# Side-chain variants of a minibinder against an HTH rpiR-type domain-containing protein

The binder covers a largely helical surface of an HTH rpiR-type domain-containing protein from Rhodobacterales. Leucines and methionines line one helical stretch, while tyrosines, a cysteine, aspartates and nearby loops make up much of the rest. All structures and effects on binding described here are computed, so they are plausible estimates rather than measurements.

Target sequence: MSEISKLAELRKMLLGMEQALGLENLSAVERDIYYAACDISDSQDDFRTIGLQKHSLVAGISRPTFFRALKSLVQKGYLSPSDTSDRGKYVVKHPSAKN

Starting binder sequence: MSARALRLAFRVIVIVVGLTKTFGEIAKKAKTPKEKKEAKKEIRRIARSVVKGIKKKLASLPPEAKNERAALKFFIRFVKTLAEFFEKVVDRN

Computed backbone of the complex, before any changes:
């Protein structure tokens, strides 16, 4: 079976995981930002929006779209401000230990 | 979303992204037939180890955690299929 067929299978399984975890309530843009935040948070306790915007999953998203989705993720409880809201630092909400 | 579900989502996403990076790096390096054979073997070894860990987590979940259990079942299939995909990438190099 072709590599394209395997990619299609992977996308279906990812969709199933997202639905089961309740992530289907997020837009595609919101999911990409959340995934990027999770990836960064594997190596850091918090992150700035500038670092998040440079992530490969997010690099194609316009600034207005990015900030609207970021705000939505915070409202929905997936991200939270790391300190006072004017600092531009965020954390992924409810991360356990890295391992 | 509950705190347990959020922690699981975080862990799943981190592993998915990390496995994709790791398998991609392994596949990218393999050029000779010997290197390709070893790369596919390493991809399979890692996938089996990760699947074993997912199965252990699945067994530890209470029966009422139906969404979390469903997510982990999809995750096992995802890891196996991802390994197969990168084995094909290795072959194409």
């Amino acid at each position: 079976m072709s590599e394209i067929s395997k990619l299609a299978e992977l996308r279906k399984m990812l969709l199933g995981m997202e639905q089961a975890l309740g992530l289907e309530n997020l837009s595609a843009v919101e999911r990409d930002i959340y995934y990027a935040a999770c990836d960064i948070s594997d190596s850091q306790d918090d992150f700035r929006t500038i670092g998040l915007q440079k992530h490969s999953l997010v690099a194609g998203i316009s600034r207005p779209t990015f900030f609207r989705a970021l705000k939505s993720l915070v409202q929905k409880g997936y991200l939270s401000p790391s300190d006072t809201s004017d600092r531009g630092k965020y954390v992924v909400k409810h991360p356990s230990a890295k391992n | 979303m509950s705190a347990r579900a959020l922690r699981l989502a975080f862990r799943v996403i981190v592993i998915v992204v990390g496995l994709t990076k790791t398998f991609g790096e392994i596949a990218k390096k393999a050029k000779t037939p010997k290197e390709k054979k070893e790369a596919k073997k390493e991809i399979r070894r890692i996938a089996r180890s990760v699947v074993k860990g997912i199965k252990k987590k699945l067994a530890s979940l209470p029966p009422e955690a139906k969404n979390e259990r469903a997510a982990l079942k999809f995750f096992i299939r995802f890891v196996k299929t991802l390994a197969e995909f990168f084995e094909k990438v290795v072959d194409r190099n």

Helix 1 of the 93-residue binder lies against target L21, Y34, C38 and D39, and helix 3 runs along the target from E3 to L21. Each mutant is made from, and compared with, the best design so far, called the template. Changed positions always belong to the binder.

## 1. Positions 1 and 6

This mutant changes M to S at position 1 and L to K at position 6. Binder M1 touches target G22 and Y78, and L6 lies against target Y78 and H94. The pair is predicted to be harmful, and the template stays. No reliable binding arrangement emerges, so new contacts cannot be assigned. A charge may be poorly suited to the leucine's place between two rings.

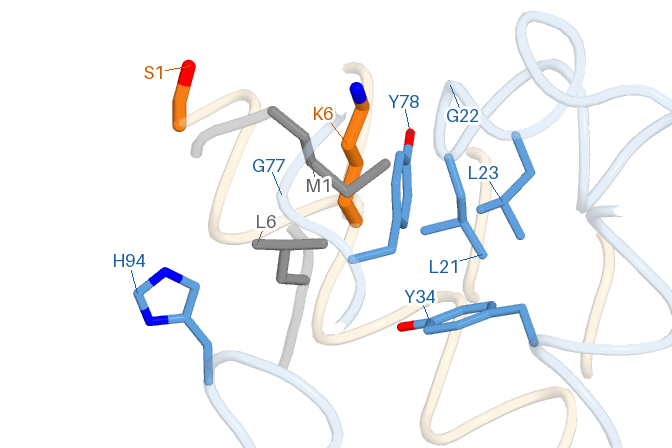
L to K at position 6 and M to S at position 1, overlaid on the template's pose near target G22, Y78 and H94, with old side chains gray, new ones orange and target residues blue. Each close-up shows one of several predicted models, with close polar atoms joined by dashes; the text goes by what most predictions agree on, which may be fewer bonds.

## 2. Positions 10 and 17

In helix 1, F to P at position 10 replaces a ring touching target C38, S41 and V92, and V to L at position 17 lengthens a side chain beside target D39. The modelled interface improves greatly, and both changes enter the template. P10 sits against target C38 and H94, L17 stays on D39, and binder A5 now meets target L21. Proline usually strains a helix, but its compact ring may let this one settle closer. The leucine could also contribute.

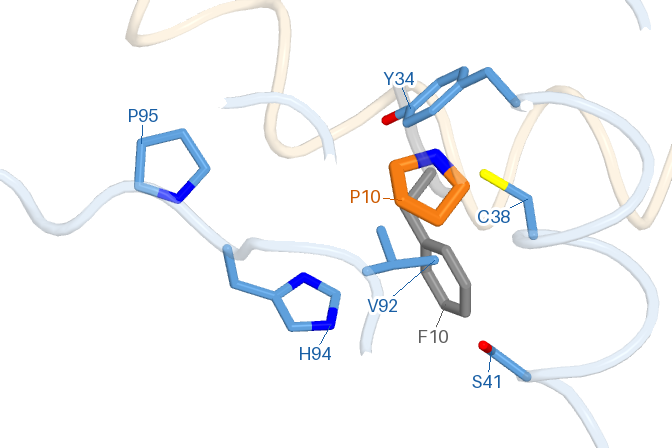
F to P at position 10, with target C38, S41, V92 and H94.

## 3. Positions 74 and 88

Helix 3 receives F to Y at position 74 and K to L at position 88. F74 covers target G16 and M17, while K88 touches target E3 and K6 and hydrogen-bonds to the backbone of target M1. The calculation favors this mutant, which becomes the template. Y74 keeps the same neighbors, and L88 rests on target S2 and E3 without the hydrogen bond. Removing a positive charge near target K6 may help, although the two changes are not separated.

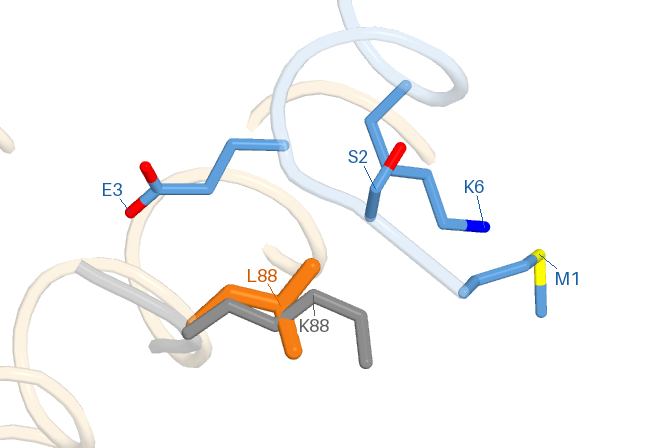
K to L at position 88, with target M1, S2, E3 and K6.

## 4. Positions 5 and 71

Two alanines that touch target L21 grow, through A to L at position 5 and A to V at position 71. The mutant underperforms badly in silico and is set aside. Both new residues still meet L21, V71 adds target A20, and the binder's N-terminus gains contacts. The extra bulk may prop the helices away from their preferred position.

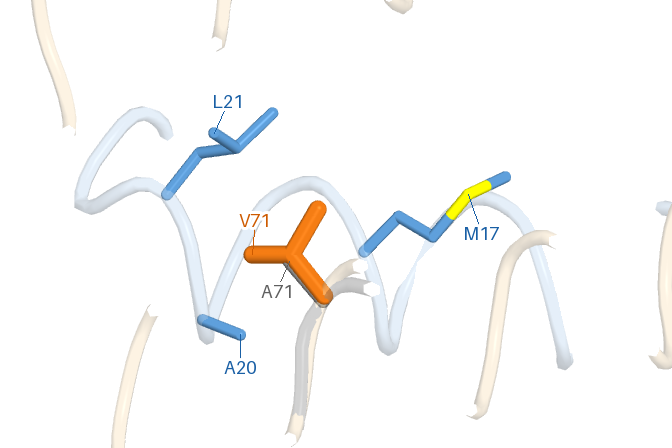
A to V at position 71, with target M17, A20 and L21.

## 5. Positions 5 and 67

A to L at position 5, beside target L21, now comes with N to G at position 67, where the asparagine grazes target A20. These changes are predicted to impair binding and are dropped. L5 and G67 keep the same neighbors. The leucine is common to this mutant and the previous one, which suggests crowding at L21, though glycine may also loosen helix 3.

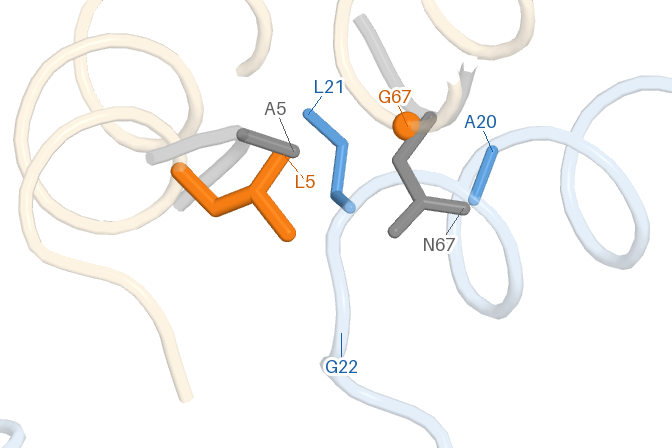
A to L at position 5 and N to G at position 67, with target A20, L21 and G22.

## 6. Positions 7 and 8

Here R to Y at position 7 accompanies L to V at position 8. R7 lies along target P95 and A97, and L8 only just reaches target L21. The modelled interface deteriorates sharply, so the template stands. Y7 retains A97 but loses P95, while V8 sits against L21. A rigid ring may follow the target loop less easily, and valine is a poorer helix former than leucine.

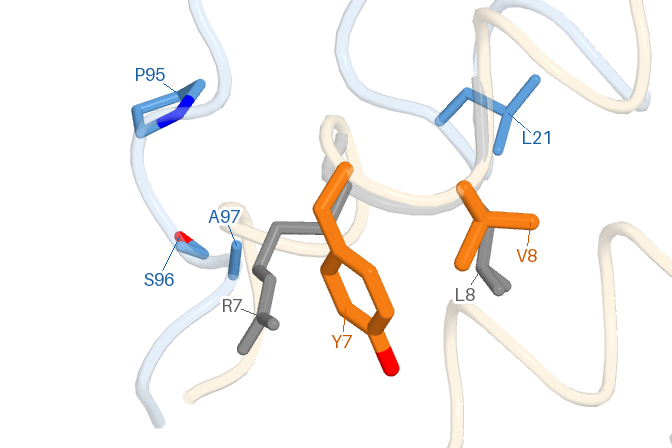
R to Y at position 7 and L to V at position 8, with target L21, P95 and A97.

## 7. Positions 67 and 78

The changes are N to Y at position 67, at the edge of target A20, and F to Q at position 78, whose ring lies among target L10, M13 and M17. The calculation strongly disfavors them, and neither is kept. The binder can no longer be placed with confidence. A polar amide facing three nonpolar side chains is the likelier cause.

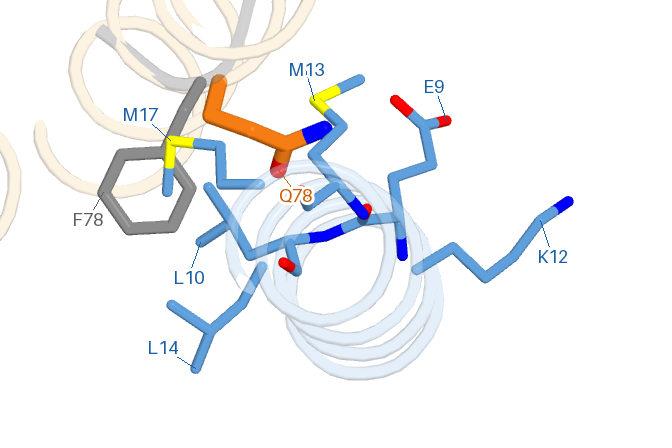
F to Q at position 78, overlaid on the template's pose near target L10, M13 and M17.

## 8. Positions 6 and 75

L to F at position 6 is paired with F to S at position 75. L6 contacts target L23, Y78 and P95 and shares a backbone hydrogen bond with target L21, and F75 rests on target M17. The pair is predicted to be very harmful and is discarded. F6 finds no stable partner, S75 hardly reaches M17, and contacts shift along helix 1. The ring may not fit the leucine's site, while serine probably leaves M17 poorly covered.

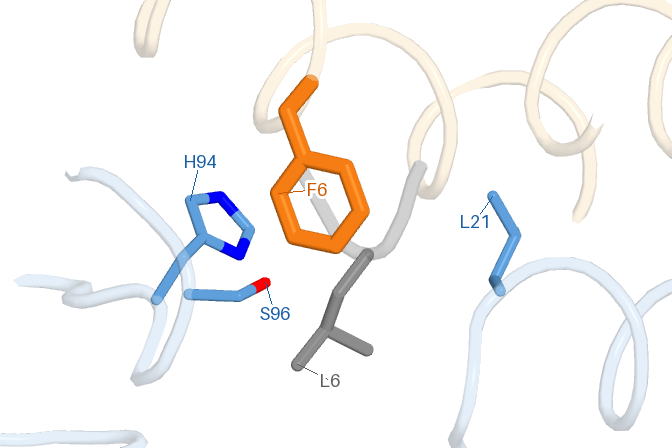
L to F at position 6, with the template overlaid on the mutant's pose near target L21, H94 and S96.

## 9. Positions 2 and 71

This mutant has S to L at position 2, which skims target L21 and G22, and A to S at position 71, which sits on L21. It underperforms in silico, leaving the template unchanged. L2 reaches target G77 and Y78, and S71 touches target A20 and L21. Together with the valine result, this hints that position 71 prefers a very small nonpolar residue, though neither replacement is tested alone.

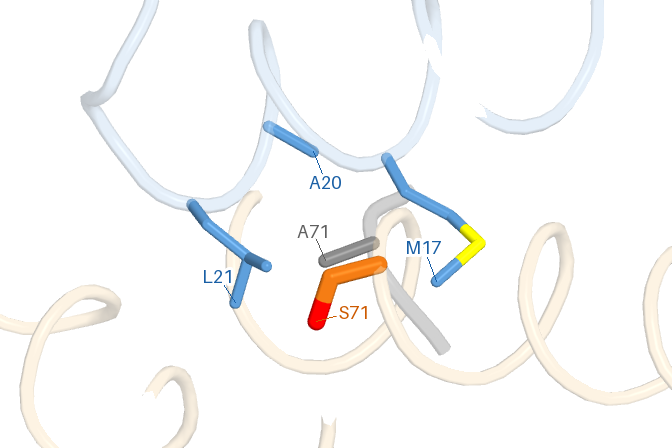
A to S at position 71, with target M17, A20 and L21.

## 10. Positions 12 and 81

V to M at position 12 alters a contact with target L21, and T to L at position 81 alters one with target K6, L10 and M13. Predicted binding is greatly impaired, and both changes are dropped. M12 adds target M17, whereas L81 keeps L10 but trades K6 and M13 for target E9. Both larger side chains may overfill the space against the target helix.

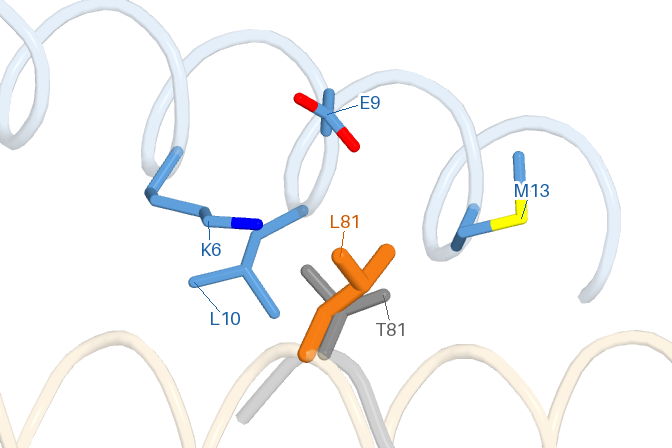
T to L at position 81, with target K6, E9, L10 and M13.

## 11. Positions 75 and 89

F to I at position 75 replaces a ring on target M17, and V to Y at position 89 replaces a residue that brushes target E3. The mutant is disfavored by the calculation and is not retained. I75 makes only faint contact with M17, which binder F78 also loses, and Y89 remains marginal. As with serine at position 75, the smaller side chain seems unable to cover the methionine.

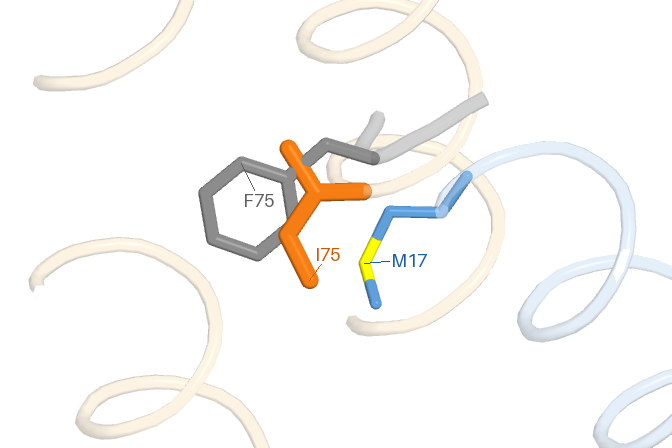
F to I at position 75, with target M17.

## 12. Positions 67 and 89

N to W at position 67 and V to N at position 89 affect residues in light contact with target A20 and E3, respectively. The changes are predicted to be harmless but offer no clear gain, so the template stays. W67 now lies on A20, and N89 hydrogen-bonds to E3. Such peripheral contacts may add little because water competes for exposed polar groups and little surface is buried.

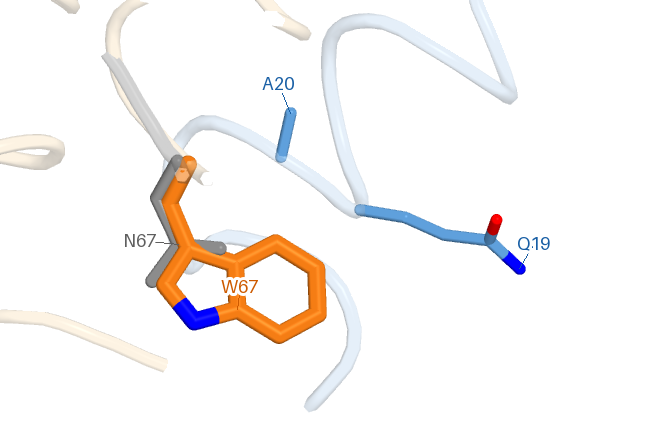
N to W at position 67, with target Q19 and A20.

## 13. Positions 2 and 7

S to K at position 2 comes with R to I at position 7. S2 lightly touches target L21 and G22, and R7 contacts target P95 and A97. In silico the mutant performs about as well as the template, which is retained. K2 forms a salt bridge with target E24 and a hydrogen bond to the backbone of target Q19, while I7 merely grazes target H94. The gain and loss may cancel, or both may be minor.

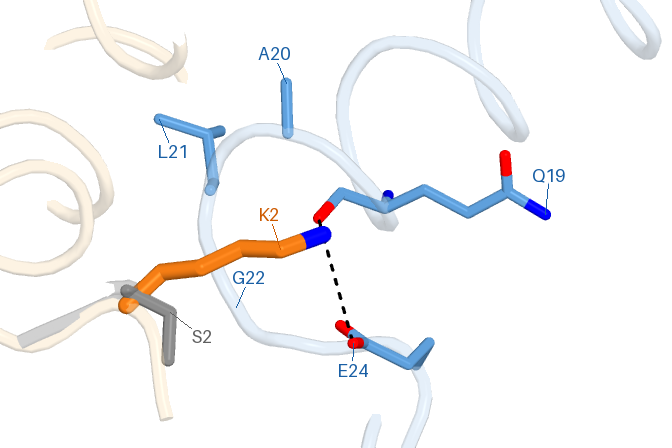
S to K at position 2, with target Q19, G22 and E24.

## 14. Positions 11 and 78

This mutant combines R to L at position 11, on the fringe of target D42, with F to L at position 78, among target L10, M13 and M17. The modelled interface deteriorates greatly, and the changes are left out. L11 has no lasting contact, and L78 keeps all three partners, so the contacts alone hardly explain the size of the loss. Leucine may fill the site less fully than phenylalanine, or the arginine's attraction to D42 may matter.

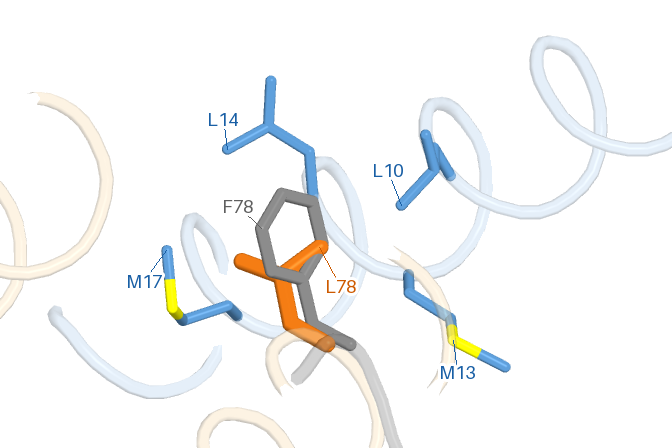
F to L at position 78, with target L10, M13, L14 and M17.

## 15. Positions 1 and 74

M to S at position 1 returns, now with Y to T at position 74. Binder M1 has no stable partner in this template, and Y74 covers target G16 and M17. The pair is predicted to be helpful and is carried forward. S1 also stays free, while T74 contacts target M13 and M17. The smaller residue may nestle better beside these methionines, though an effect of the serine is not excluded. Its acceptance here points to the lysine at position 6 as the problem in mutant 1.

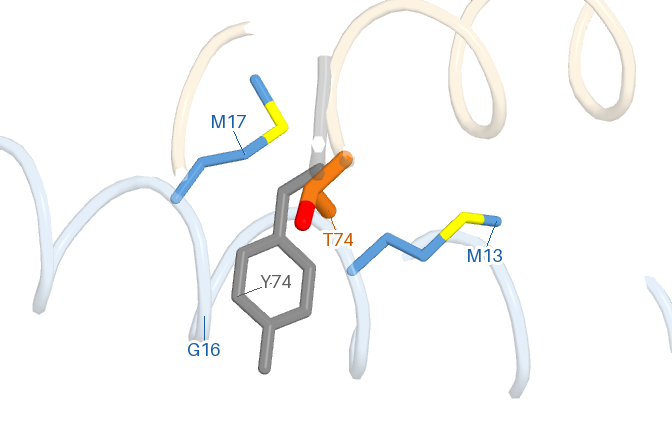
Y to T at position 74, with target M13, G16 and M17.

## 16. Positions 14 and 74

V to H at position 14, against target D42, joins T to V at position 74, against target M13 and M17. The calculation disfavors the combination, and the template holds. H14 adds a hydrogen bond to D42 and V74 keeps both methionines, so the contacts offer no clear explanation. Stripping water from the histidine and aspartate may cost more than their bond returns.

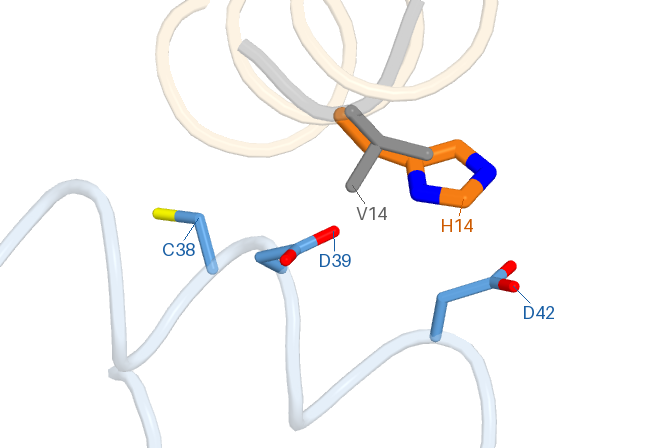
V to H at position 14, with target C38, D39 and D42.

## What the predictions favor

The best design is mutant 15, which far outperforms the starting binder in silico. It carries S1, P10, L17, T74 and L88.

Final binder sequence: SSARALRLAPRVIVIVLGLTKTFGEIAKKAKTPKEKKEAKKEIRRIARSVVKGIKKKLASLPPEAKNERAALKTFIRFVKTLAEFFELVVDRN

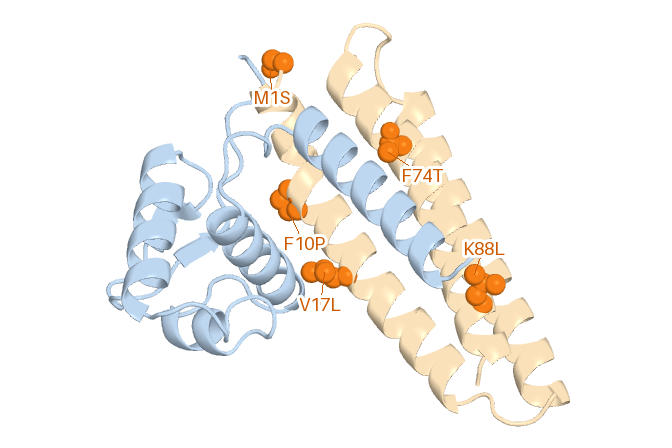
The final complex, with the target pale blue, the binder pale orange and side chains that differ from the start as orange spheres.

Because the changes come in pairs, preferences at single positions are inferences. On helix 3, the predictions favor aromatic F75 and F78 over the target's patch of L10, M13 and M17, flanked by compact threonines at positions 74 and 81. Uncharged L88 suits the target's N-terminal end. Binder F85 extends the nonpolar face, and E84 and R92 form salt bridges with target K6 and E3, although these three binder residues are never varied.

On helix 1, the favored pattern is aliphatic L6 against target L23, Y78 and P95, compact P10 beside target C38 and H94, and aliphatic I13, V14 and L17 along the target helix from Y34 to D42. Around target L21, alanines are preferred at binder positions 5 and 71.

The calculation disfavors mutants that add bulk at positions 5, 12, 71 or 81, put a charge or ring at position 6, or remove the rings at positions 75 or 78. Those that add polar bonds at the rim show no predicted gain, which suggests that this target mainly rewards nonpolar side chains of closely matched size.